Scientist: The target is GTP cyclohydrolase FolE2 from Caldicellulosiruptor saccharolyticus.

Target sequence: MIDVQSQKDLRGIAIQKVGIKDLNWPIVVMDRANKTQTTIAKITAAAELKGDMRGTHMSRFIEAIDELNVVGPKEIERLLDRIKEKLDSQKAYVRFDFPYFINKRTPVTETLAPLKVDCYFEAEKGEKFDLKVGVIVPVHTLCPCSKEISEYGAHNQRAYVTIEVKMRRFMWIEELVEIAESSASCPLYSILKRPDEKWVTERAYQNPRFVEDLLREVVVKISGDKRIKWYKVFVESIESIHNHNAFAYIEGENTK

Starting minibinder: NQDFTDATLLKRAEDGTYVLLEEYVEEDDDGNATEMYAVIIENADDPDNEAPEADLTEAEYQDIKDLADAGNYDEAAELALALYEASQQ

Colleague: All the structures and binding effects we discuss are computed predictions, not measurements.

Scientist: What happens with binder edits Thr5 to Ser and Glu42 to Tyr?

Colleague: The design is a poorer predicted binder than the start. Ser5 keeps the hydrogen bond to the target's Phe170 backbone but loses contact with its Met167 and Arg168. Tyr42 gives up a salt bridge to target Arg32 and a hydrogen bond to Trp172. Either edit could be responsible.

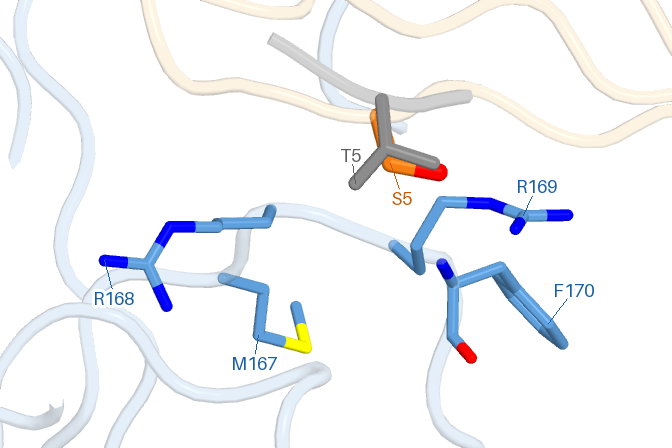
Thr5 to Ser near target Met167 through Phe170, with the old side chain gray, the new one orange and target residues blue. These views use one predicted model apiece and draw its polar contacts as dashes; the text follows the consensus of the predictions, so the two can differ.

Scientist: And Leu10 to Glu, again from the start?

Colleague: That is expected to reduce affinity greatly. Leu10 only grazes target Lys35, and with glutamate the binder cannot be placed reliably, so the contacts don't explain the drop.

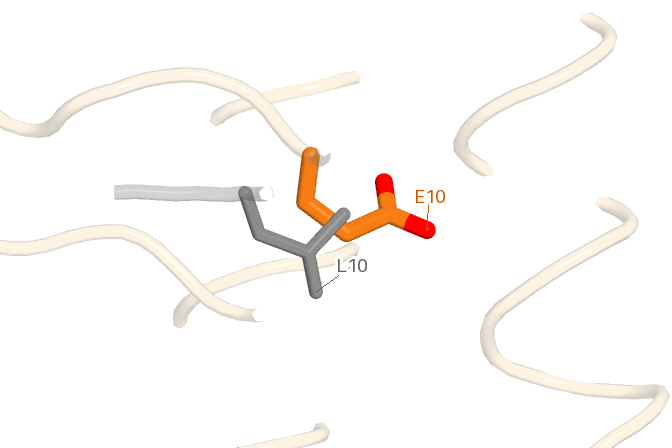
Leu10 to Glu, with no target residue close enough to draw.

Scientist: What about Asp3 to Thr with Glu42 to Arg?

Colleague: This is a better predicted binder and becomes the current lead. Thr3 loses aspartate's salt bridge to target Arg168 and rests against Lys166 and Lys229. Arg42 makes no lasting contact, giving up glutamate's bonds but also removing a negative charge near target Glu175. Elsewhere, binder Arg12 gains a hydrogen bond to the target's Ala33 backbone. Neither edit can be credited alone.

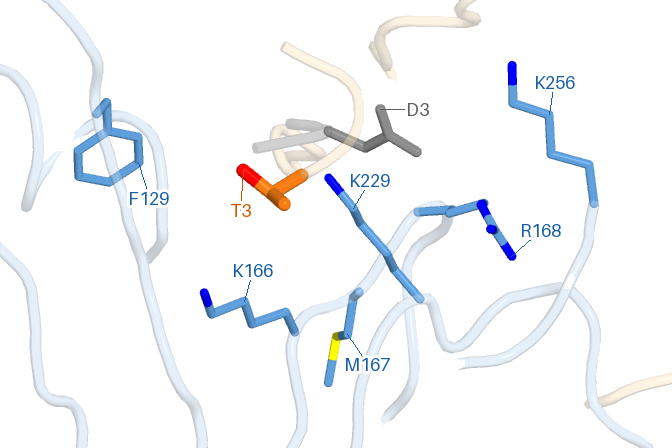
Asp3 to Thr, with target Lys166, Arg168 and Lys229 among its neighbours.

Scientist: On that lead, how does Tyr24 to Lys fare?

Colleague: It gives a far poorer predicted binder. Tyr24 lies against target Arg169, and lysine yields no dependable model of the complex. Replacing an aromatic ring with a positive charge beside arginine plausibly causes repulsion.

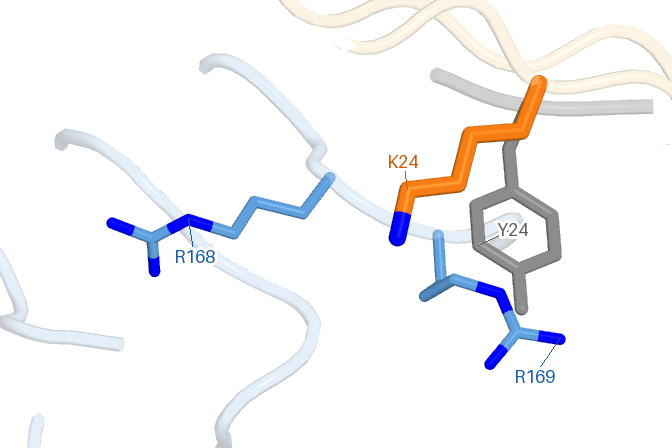
Tyr24 to Lys beside target Arg168 and Arg169.

Scientist: What does Thr5 to Tyr do?

Colleague: It is expected to reduce affinity. The ring reaches target Pro73 and Leu131, but threonine's hydrogen bond to the Phe170 backbone disappears, and binder Phe4 leaves target Phe129. The added bulk apparently fails to repay those losses.

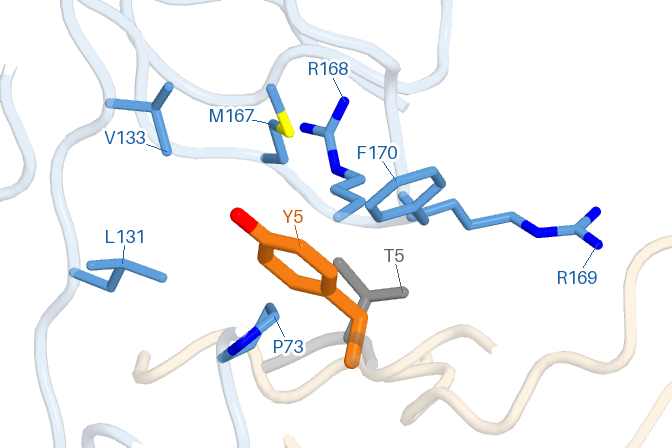
Thr5 to Tyr among target Pro73, Leu131, Met167 and Phe170.

Scientist: And Arg12 to Val?

Colleague: This edit is expected to enhance affinity, so it joins Thr3 and Arg42 in the current lead. Arg12 hydrogen-bonds to the target backbone at Arg32 and Ala33, whereas valine nestles against Ala33 and Lys35. A small nonpolar group may suit that positively charged stretch better. The binder also shifts: its Asn1 and Gln2 engage target Arg168, while its Phe4 leaves target Lys74 and Phe129. The benefit therefore need not be local.

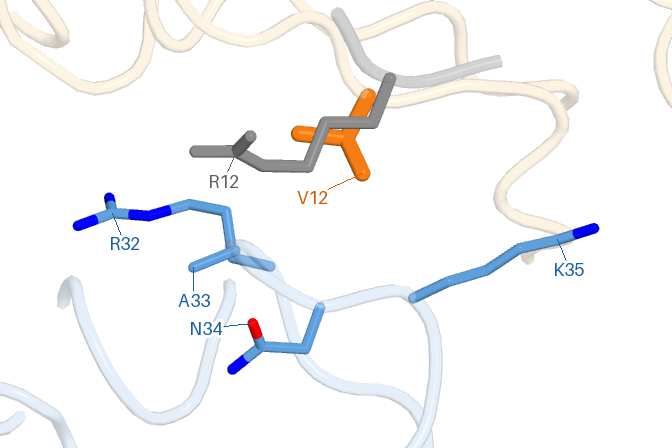
Arg12 to Val beside target Arg32 through Lys35.

Scientist: How about Thr5 to Ala with Ala44 to Tyr?

Colleague: That design is a much poorer predicted binder than the current lead. Position 5 goes from brushing target Pro73 and Lys74 to contacting Arg169 and Phe170. Tyr44 keeps alanine's contact with target Arg32 and adds a hydrogen bond to its backbone. However, the binder moves, and its first two residues lose their hold on target Arg168 and Arg169.

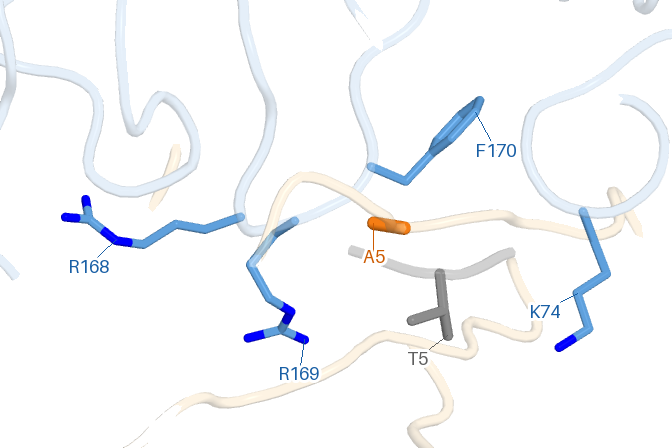
Thr5 to Ala near target Lys74, Arg168, Arg169 and Phe170.

Scientist: What about Thr5 to Ala alone?

Colleague: It is expected to reduce affinity, though less severely. Ala5 again meets target Arg169 and Phe170, and binder Asn1 and Gln2 lose the same contacts. Threonine, which favors strands, may help position this segment despite touching little itself. The comparison also suggests that Tyr44 adds to the previous design's penalty.

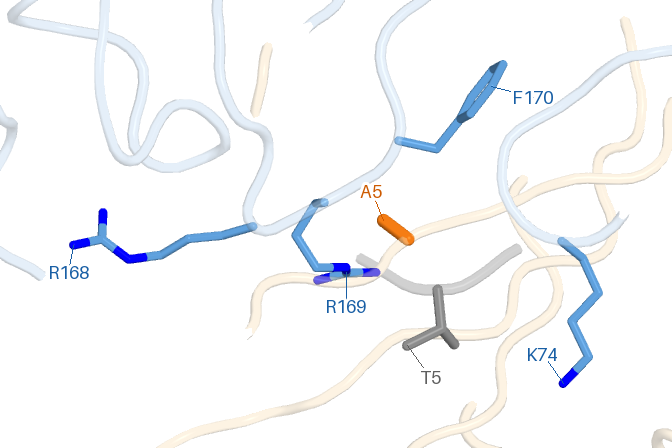
Thr5 to Ala, with target Lys74 and Arg168 through Phe170.

Scientist: What comes of Thr8 to Val with Leu20 to Glu?

Colleague: The pair is expected to reduce affinity sharply. Val8 loses a faint contact with target Met30. Leu20 lies against target Phe170 and Trp172, while glutamate offers only a hydrogen bond to Trp172. The binder shifts and loses hydrogen bonds to target Met167, Arg168 and Lys229. A carboxylate probably suits this aromatic patch poorly, though the two edits aren't separated.

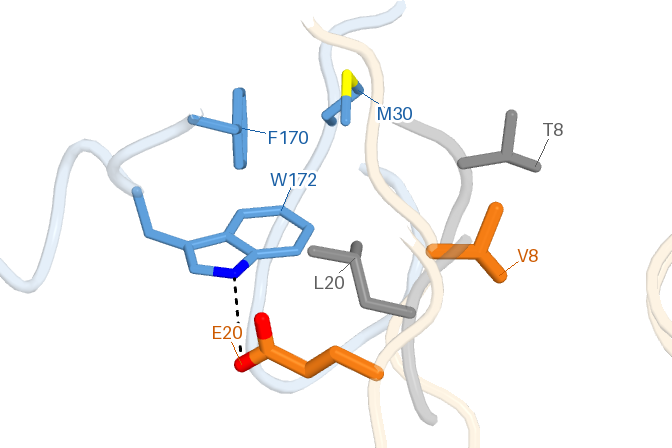
Leu20 to Glu and Thr8 to Val, with target Met30, Phe170 and Trp172.

Scientist: And Thr5 to Ala with Met36 to Lys?

Colleague: The result is a poorer predicted binder. Neither side chain at binder position 36 holds a steady contact, and the other changes echo Ala5 alone, which may be enough to explain the outcome.

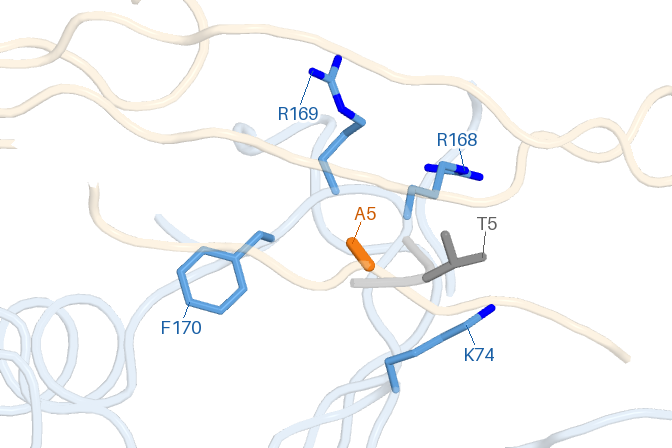
Thr5 to Ala alongside target Lys74, Arg169 and Phe170.

Scientist: How do Asp6 to Ala and Leu20 to Trp fare?

Colleague: Together they are expected to reduce affinity. Ala6 still touches target Lys74, though without a complementary charge, and Trp20 still covers target Phe170 and Trp172. Binder Tyr18 switches its hydrogen bond from target Trp172 to Arg32, and bonds to target Lys229 and Met167 vanish. The larger ring may disturb its neighbours, but either edit could matter.

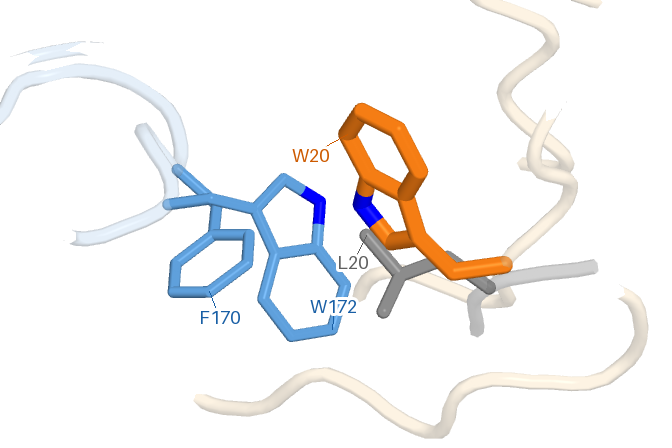
Leu20 to Trp beside target Phe170 and Trp172.

Scientist: What about Thr3 to Asp with Val12 to Arg?

Colleague: Restoring those starting residues makes a poorer predicted binder. Asp3 replaces a hydrogen bond to target Lys229 with salt bridges to it and Arg168. But Arg12 lacks valine's contact with target Lys35, and binder Asn1 and Gln2 disengage. That fits the earlier preference for valine, while leaving aspartate's own effect uncertain.

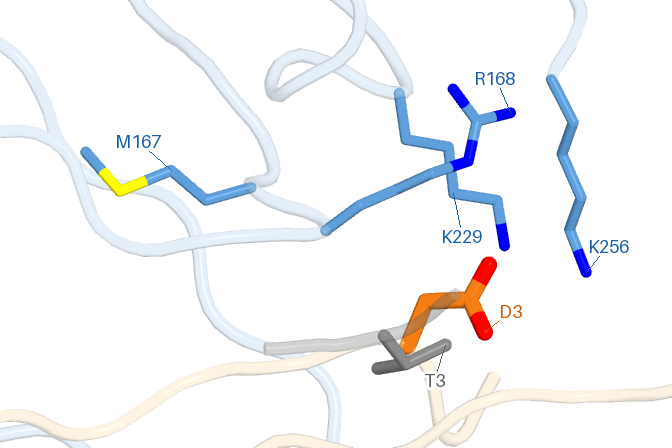
Thr3 to Asp near target Met167, Arg168, Lys229 and Lys256.

Scientist: And Leu20 to Arg?

Colleague: Predicted affinity is about unchanged, and the current lead keeps leucine. Arginine contacts the same target rings, Phe170 and Trp172. Its long chain and flat, positive tip can both lie against aromatics, which may let it stand in for leucine.

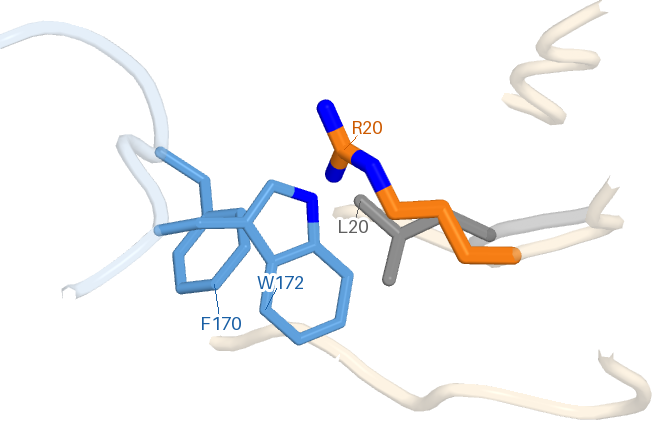
Leu20 to Arg beside target Phe170 and Trp172.

Scientist: What does Phe4 to Ser do?

Colleague: It is expected to reduce affinity. Serine keeps the backbone pairing with target Met167 and Arg168 and adds a hydrogen bond to the Phe170 backbone. It cannot match the ring's reach across target Pro73, Met167 and Phe170, however, suggesting that nonpolar coverage matters more here than an extra polar bond.

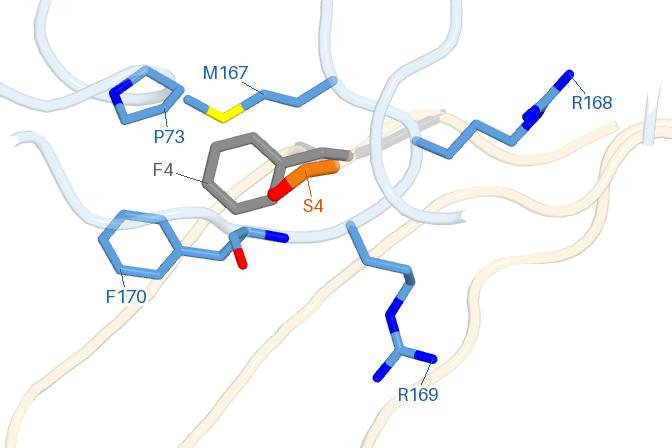
Phe4 to Ser among target Pro73 and Met167 through Phe170.

Scientist: Which design is best overall?

Colleague: The current lead, carrying Asp3 to Thr, Arg12 to Val and Glu42 to Arg. It is a far better predicted binder than the start, and its interface is modelled with confidence.

Final sequence: NQTFTDATLLKVAEDGTYVLLEEYVEEDDDGNATEMYAVIIRNADDPDNEAPEADLTEAEYQDIKDLADAGNYDEAAELALALYEASQQ

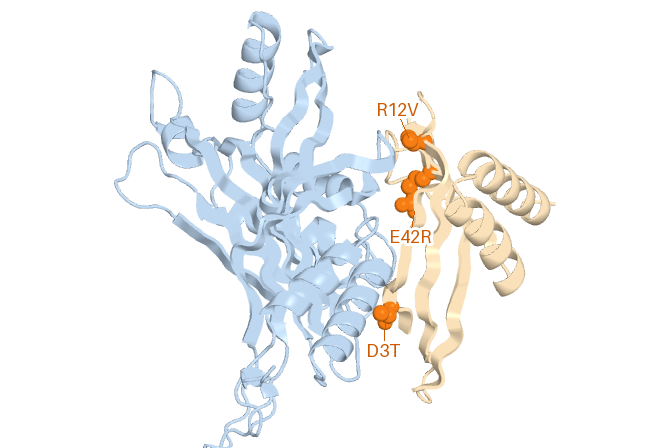
The final complex, with the target pale blue, the binder pale orange and side chains that differ from the start as orange spheres.

Scientist: So what does this target want from a binder?

Colleague: The predictions favor a strand that pairs with the target backbone at Met167 and Arg168, carrying an aromatic ring at binder position 4 and threonine at 5. They favor compact, nonpolar Val12 against target Ala33 and Lys35, and leucine or arginine at binder position 20 over target Phe170 and Trp172.

Around these, binder Glu22 and Glu53 form salt bridges with target Arg169, binder Tyr24 lies against that same arginine, and binder Glu23 pairs with target Lys74. Those glutamates are never varied, so only their contacts support them, and Thr3 and Arg42 are supported only as a pair.

In the binder, the predictions disfavor Ser4, Ala5, Tyr5, Glu10 and Lys24 and, less certainly because they come with other edits, Glu20, Trp20 and Tyr44. A new hydrogen bond or salt bridge is best judged alongside whatever the binder's first strand loses in exchange.